# Side-chain swaps in a minibinder for a YdhG-like domain-containing protein

Target, a YdhG-like domain-containing protein: MTMFAKVPDEYIEKLPEERKAAVSKLRETIKSNLPKGFEECINYKMIGFVVPHSLHPDGYHCDPKLPLPFINIASQKKFIALYHMGIYSNKALLDWFVAEYPRHVNTKLDMGKSCIRFKNINKIPYTLIAKLCQKMTPQDWITLYEQNIKNHEK

Starting minibinder: MTREQKLEEIMHIIEHKGKKALEEYISGISEDNKDLIMELYDVEKEMGFAPREIAEDILDIVEKD

Modelled complex:
């Protein structure tokens, strides 16, 4: 079974019909609100927004042939996932997001060590996500990654 | 067992035994939380998250079950 999409449009096309609208809106929200320099692609079999090698030649420490990941979105069996790699190492950003979340939706924030999970596809806070996307430039993420993540991978 | 001891146990499974052993380790929890754990494990392992990060996500879900 060849479930691996090669481009974001193909990823959306292969989704269950009930997931297409929410994932499409999430994708467009992120794409329209990220600072210049991030690049949309398929990364880790998900829709990804990455720092390309042209801006960060070292790539990702786990696999330097891959660009540095910043955001991934996926439709998983039980939820839609938003992986924001920068939020976990930026306390001010995390605290802001957590404090803002209940002002946008009435469902409880479901957030682990890796991703934000949306079990109810009708309760995705797109306005808040748009604001989150605007908070870090590619250079901001590179700086944070080099300082806090690349050197603490263990 | 302490949290640290539980984390070391899960990290050992992740690093040395694999997906089926993890499924057996969590076999006693709810079906919804087993599904959640296995979906998170698949993605986090592929993206190269540290075994400790993966184990922490797993243990948090197990303990909320």
């Amino acid at each position: 079974m060849t479930m691996f999409a090669k481009v974001p449009d193909e990823y959306i096309e292969k989704l269950p019909e009930e997931r297409k609208a929410a994932v499409s809106k999430l994708r467009e929200t992120i794409k329209s609100n990220l600072p210049k320099g991030f690049e949309e692609c398929i990364n880790y079999k998900m829709i990804g927004f990455v720092v390309p090698h042209s801006l960060h030649p070292d790539g990702y420490h786990c696999d330097p042939k891959l660009p540095l990941p910043f955001i991934n979105i996926a439709s998983q069996k039980k939820f839609i996932a938003l992986y924001h790699m920068g939020i976990y190492s930026n306390k001010a950003l995390l605290d802001w997001f957590v404090a803002e979340y209940p002002r946008h939706v009435n469902t409880k924030l479901d957030m682990g060590k890796s991703c934000i999970r949306f079990k109810n596809i009708n309760k995705i806070p797109y306005t808040l996500i748009a604001k989150l996307c605007q908070k870090m430039t590619p250079q901001d993420w590179i700086t944070l990654y080099e300082q806090n993540i690349k050197n603490h991978e263990k | 067992m302490t949290r640290e001891q539980k984390l070391e146990e899960i990290m050992h499974i992740i690093e040395h035994k694999g997906k089926k052993a993890l499924e057996e380790y969590i076999s006693g929890i709810s079906e919804d939380n087993k599904d959640l754990i296995m979906e998170l494990y698949d993605v986090e392992k592929e993206m190269g998250f540290a075994p400790r990060e993966i184990a922490e996500d797993i243990l948090d879900i197990v303990e909320k079950d």

Every structure and every effect on binding described here is a computational prediction, with nothing measured.

## 1. M47N

Swapping binder M47 for asparagine makes the design far less likely to bind, by the model. In helix 3, the methionine rests against target Y44 and M46, and its backbone hydrogen-bonds to target Y60. The variant has no reliable pose, so its contacts are unknown; a short polar amide probably suits this greasy patch poorly. The starting design remains the template, the best so far and the base for the next swap.

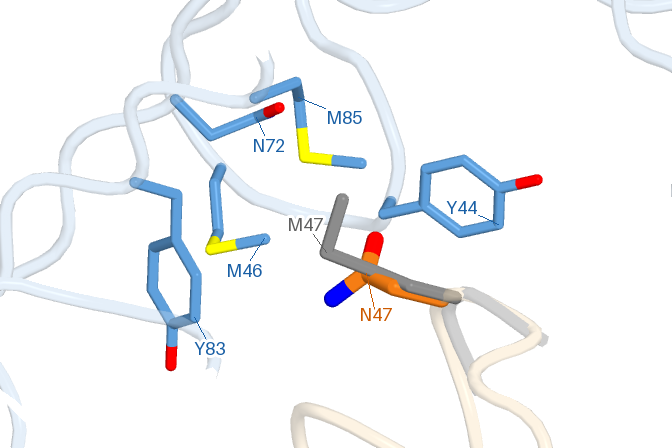
M47N laid onto the earlier pose near target Y44, M46, Y83 and M85, with the old side chain gray, the new one orange and target residues blue. Only one of the repeated predictions is pictured each time, with dashes for its possible hydrogen bonds; the text counts only contacts that most of the models share.

## 2. L40Y

With L40Y in helix 3, predicted affinity is about the same. The leucine lies against target R117, whereas the tyrosine hydrogen-bonds to it and touches target F79 and C115. Polar contacts also appear at binder D32, N33 and D57, yet bring no net gain. The template keeps leucine.

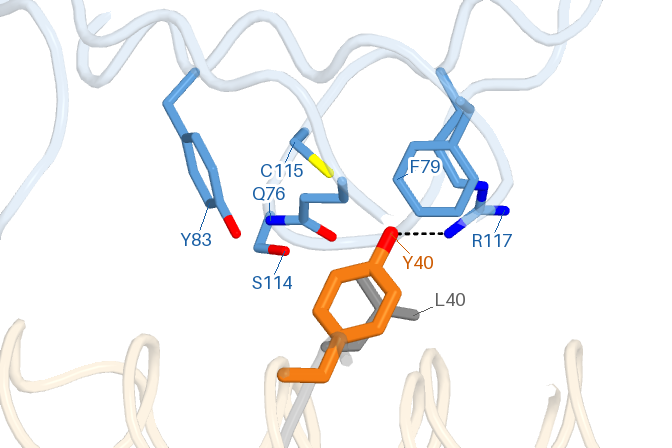
L40Y with target F79, C115 and R117.

## 3. L36I

L36I is predicted to stabilize the complex. This helix 3 leucine touches target F79; isoleucine reaches target K78 as well, while binder D32 settles against K78 and binder L40 against F79. Branching closer to the backbone may fit the surface around the aromatic ring better. This variant becomes the template.

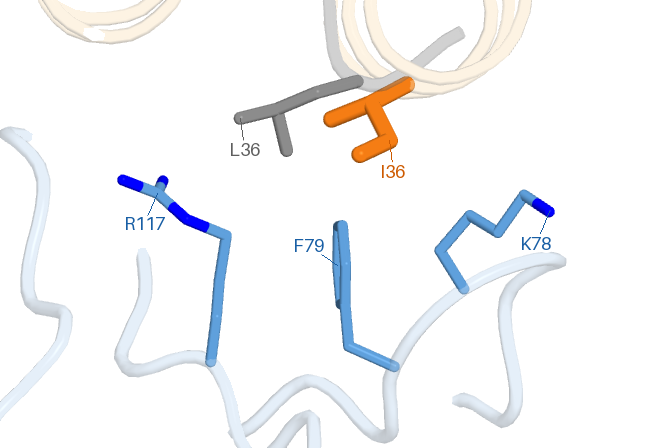
L36I with target K78, F79 and R117.

## 4. D35E

D35E leaves predicted affinity essentially unchanged. Either acid at this helix 3 position lies against target K77 and forms a salt bridge with it, although the variant loses the contact between binder L40 and target F79. The flexible lysine presumably accommodates both lengths. The swap is not kept.

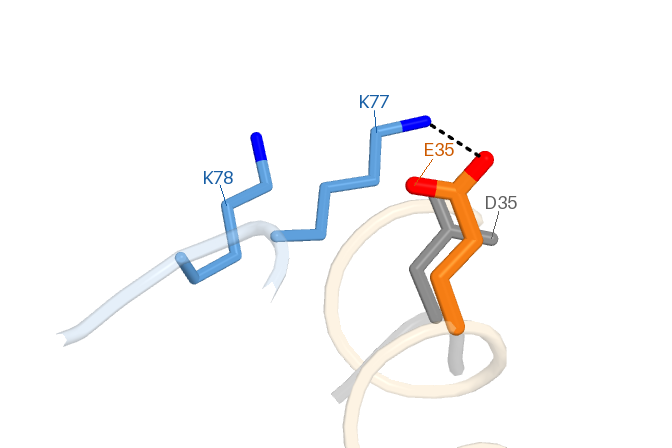
D35E with target K77 and K78.

## 5. E44Q

By the model, E44Q is about as likely to bind as the template. Glutamine in helix 3 preserves the glutamate's packing and hydrogen bond with target S114, and binder L40 picks up target R117. A serine can bond with an amide as well as an acid, so the charge seems dispensable. Glutamate stays.

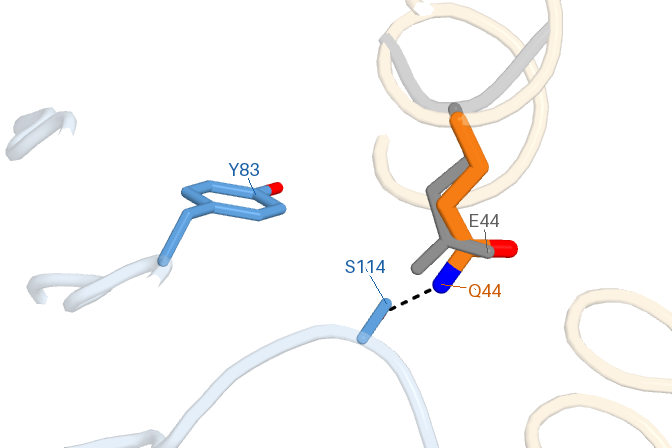
E44Q with target Y83 and S114.

## 6. D32L

Predicted affinity is lower with D32L. The helix 3 aspartate forms a salt bridge with target K78, while leucine can only lean on target K77 and K78. Binder E44 gains contact with target Y83, but nonpolar packing apparently cannot replace an opposite charge beside these loop lysines. The swap is dropped.

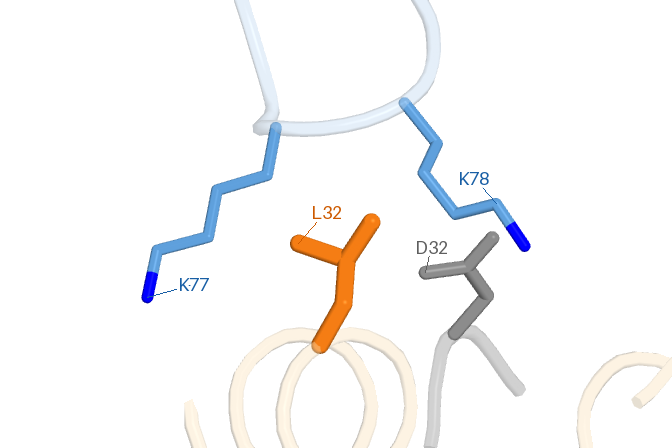
D32L with target K77 and K78.

## 7. E56D

Shortening a helix 4 acid with E56D is predicted to destabilize the complex. Both side chains touch target K113, but only glutamate forms a salt bridge; elsewhere, binder E44 gains target Y83. The contacts alone do not establish the cause, and aspartate's weak preference for helices may contribute. The template is unchanged.

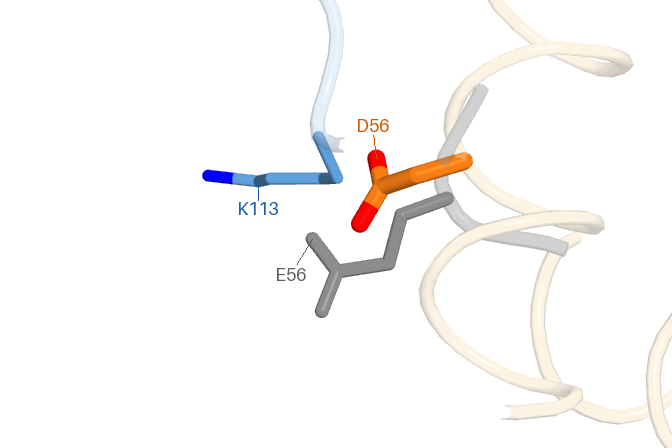
E56D with target K113.

## 8. E46L

E46L gives a much lower predicted affinity. The helix 3 glutamate rests on target Y44, and leucine touches target K45 too, but the pose shifts. Binder E44 and M47 gain target Y83, while binder D32 loses its packing and salt bridge with target K78, and binder D35 its packing on target K77. An acid near K45 may help hold the helix in register, so that extra nonpolar contact comes at a cost farther along. Glutamate is retained.

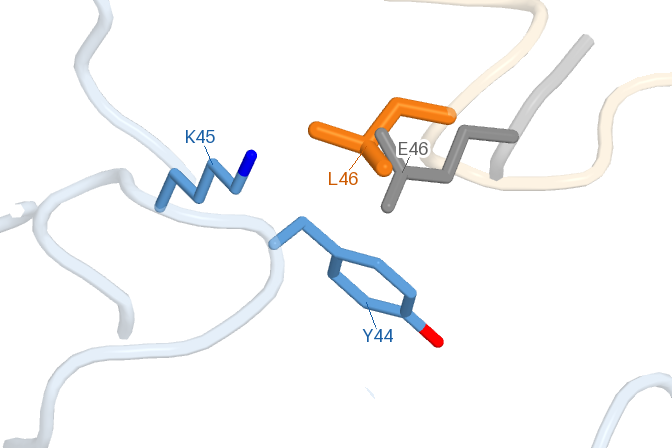
E46L with target Y44 and K45.

## 9. E44Y

The E44Y variant is more likely to bind, by the model. Where glutamate engages only target S114, the helix 3 tyrosine lies against target Y83, S114 and C115 and hydrogen-bonds to the backbone of the last two. Nearby contacts rearrange: binder I36, for example, trades target K78 for R117, and binder M47 reaches target P69.

Since glutamine made little difference here, the benefit probably comes from the ring and its well-placed hydroxyl rather than from removing charge. The template now carries L36I and E44Y.

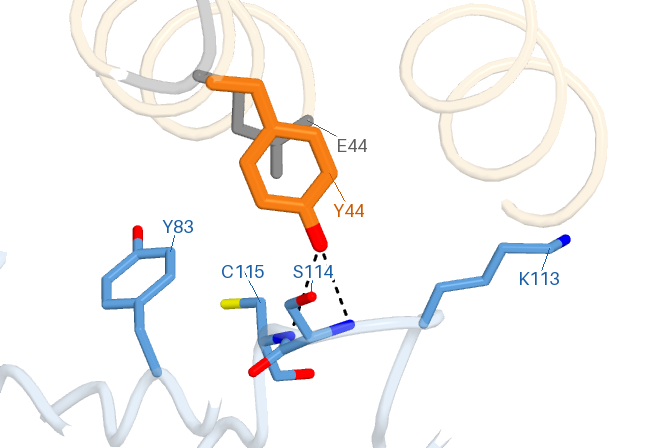
E44Y with target Y83, S114 and C115.

## 10. K34R

K34R has no appreciable effect on predicted affinity. Although it sits in helix 3, neither side chain makes a lasting contact with the target, and the charge is the same. The template keeps lysine.

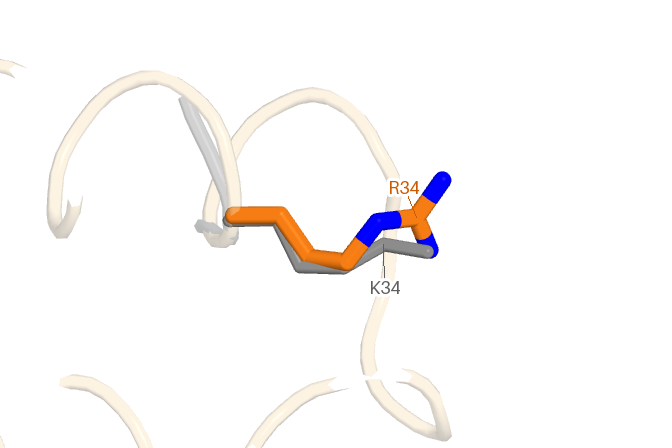
K34R, with no target residue close enough to be drawn.

## 11. D57K

The charge reversal D57K is predicted to destabilize the complex severely. In helix 4, aspartate fits against target G112 and K113 and hydrogen-bonds to the K113 backbone; lysine only grazes target K113 and S114. Binder Y44 also loses its packing on S114 and its bonds to the target backbone, though it gains a different hydrogen bond to S114. A long cation beside K113 probably unsettles the grip on this whole loop. Aspartate stays.

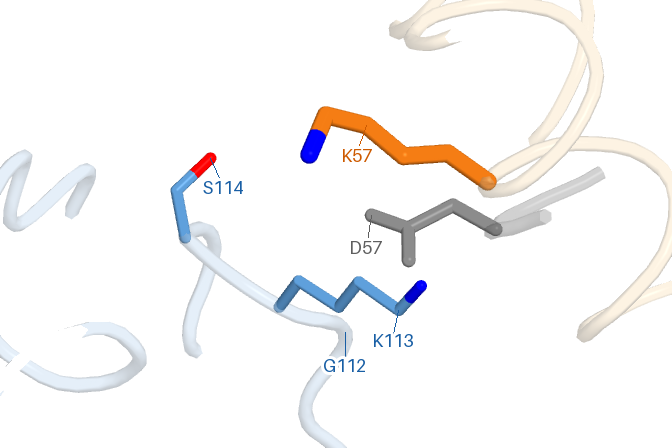
D57K with target G112, K113 and S114.

## 12. K64R

With K64R, the complex is predicted to be about as stable as before. The lysine, late in helix 4, has no persistent target contact. Arginine brings its positive charge close to target R117, with no evident penalty, and is not carried forward.

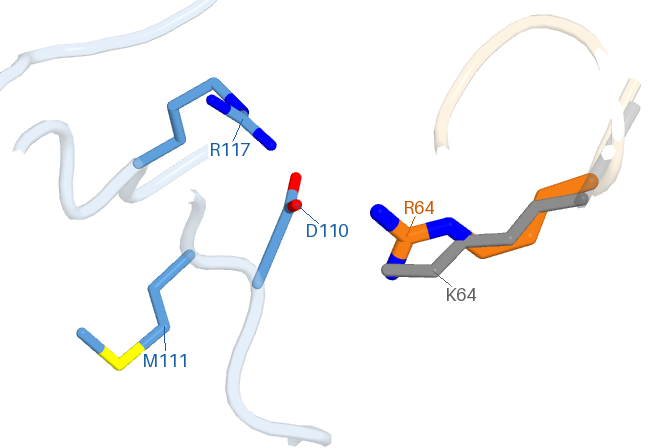
K64R with target D110, M111 and R117.

## 13. I36V

Predicted affinity holds level with I36V. Like isoleucine, valine packs against target F79 and R117 from helix 3. Both branch at the beta carbon, unlike the original leucine, which suggests that shape matters more than size here. Isoleucine remains in the template.

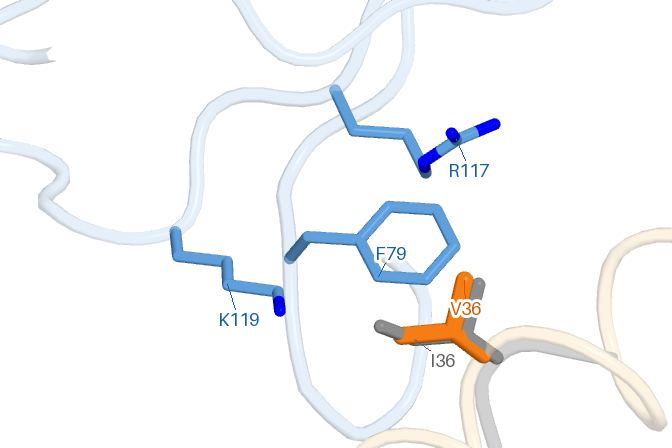
I36V with target F79, R117 and K119.

## 14. E56T

E56T neither raises nor lowers predicted affinity noticeably. Threonine still touches target K113 but gives up the glutamate's salt bridge. The bridge thus looks dispensable on this template, and its loss is an insufficient explanation for E56D. The swap is set aside.

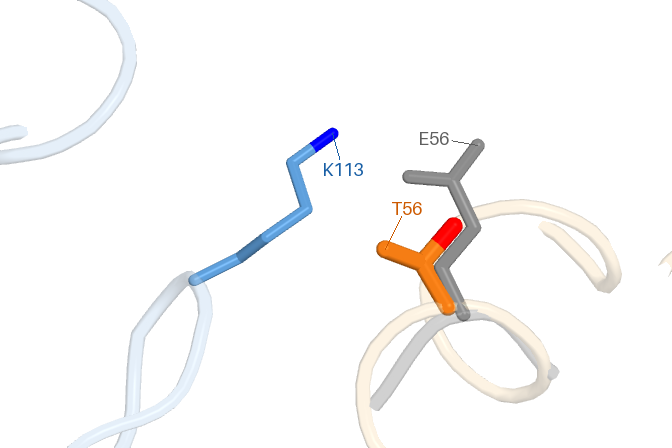
E56T with target K113.

## 15. E46D

The model finds E46D about as likely to bind as the template. The shorter aspartate only brushes target Y44, on which glutamate rests. Together with E46L, this suggests that acidic or polar character matters more than packing at this position. The template keeps glutamate.

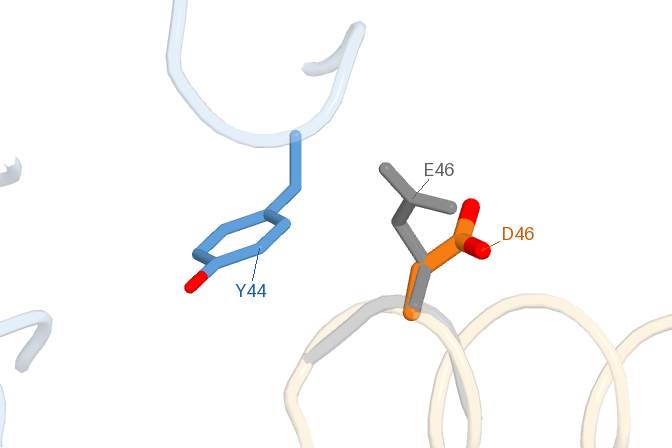
E46D with target Y44.

## 16. E53M

Predicted affinity is higher with E53M. The helix 4 glutamate has no stable target contact, whereas methionine lies against target K113; binder D35 meanwhile loses its packing on target K78. A lysine has a long hydrocarbon stem beneath its charge, and the flexible methionine plausibly covers it while binder E56 pairs with the tip. This variant becomes the template.

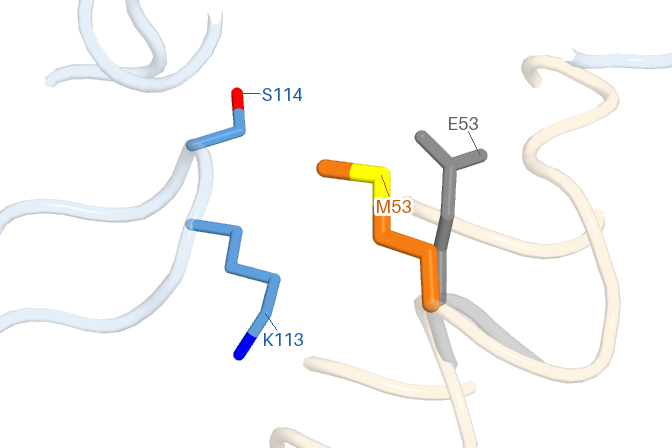
E53M with target K113 and S114.

## 17. E56Q

E56Q is predicted to leave the stability of the complex much the same. Glutamine keeps the packing on target K113 without the salt bridge. Binder D60 now pairs with that lysine, perhaps compensating, and binder D35 regains its packing on target K78. The swap is not adopted.

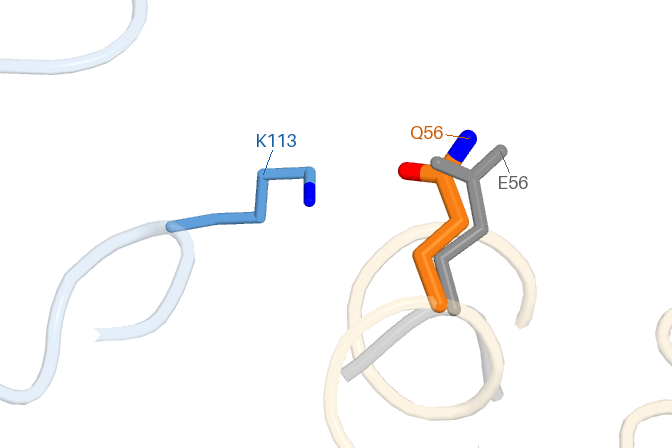
E56Q with target K113.

## 18. E39D

With E39D, predicted affinity hardly moves. Both acids at this helix 3 position lie against target Q76 and K77 and hydrogen-bond to the K77 backbone. The aspartate's own backbone also bonds to Q76, and binder D35 touches target K78, without net benefit. Glutamate stays.

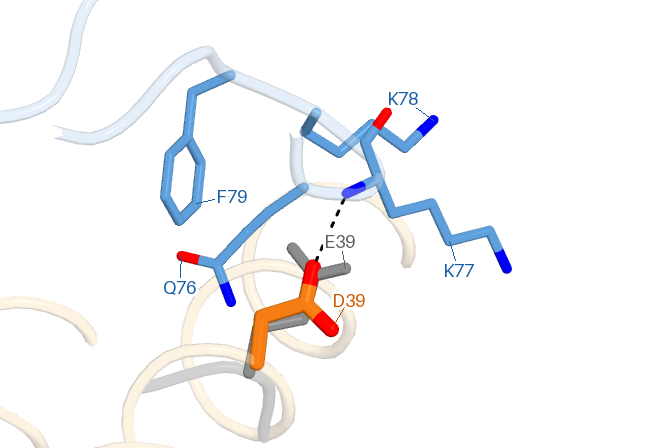
E39D with target Q76, K77 and K78.

## The resulting design

The best design carries L36I, E44Y and E53M. By the model, it is far more likely to bind than the starting design, and its interface is predicted with confidence.

Final minibinder: MTREQKLEEIMHIIEHKGKKALEEYISGISEDNKDIIMELYDVYKEMGFAPRMIAEDILDIVEKD

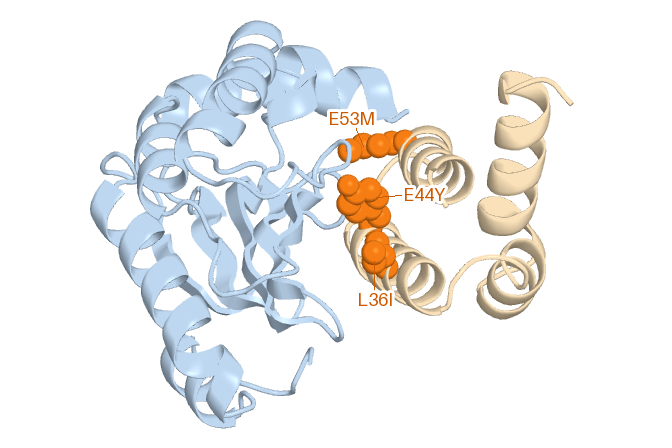
The whole final complex, with the target pale blue, the binder pale orange and the side chains changed by L36I, E44Y and E53M as orange spheres.

## What this target wants from a binder

The predictions favor a nonpolar and aromatic center along helix 3. Binder position 36 suits a beta-branched residue, isoleucine or valine, against target F79 and R117. Position 44 favors tyrosine, which packs on target Y83 and bonds to the backbone of target S114 and C115. Binder M47 covers target Y44, P69 and M85, and position 40 accepts leucine or tyrosine. Binder V43 and F49 also pack in this region but were not varied.

Around that center, the predictions favor acids facing the target's lysines. Binder D32 pairs with target K78, and either acid serves at binder positions 35, 39 and 46. From helix 4, binder D57 holds the loop at target G112 and K113, while methionine at position 53 adds packing on K113. Position 56 accepts glutamate, glutamine or threonine, and positions 34 and 64 take lysine or arginine alike.

The swaps to avoid, with the largest predicted losses, are asparagine at binder position 47, leucine at 46 and lysine at 57. Leucine at 32 and aspartate at 56 are also disfavored, though less strongly.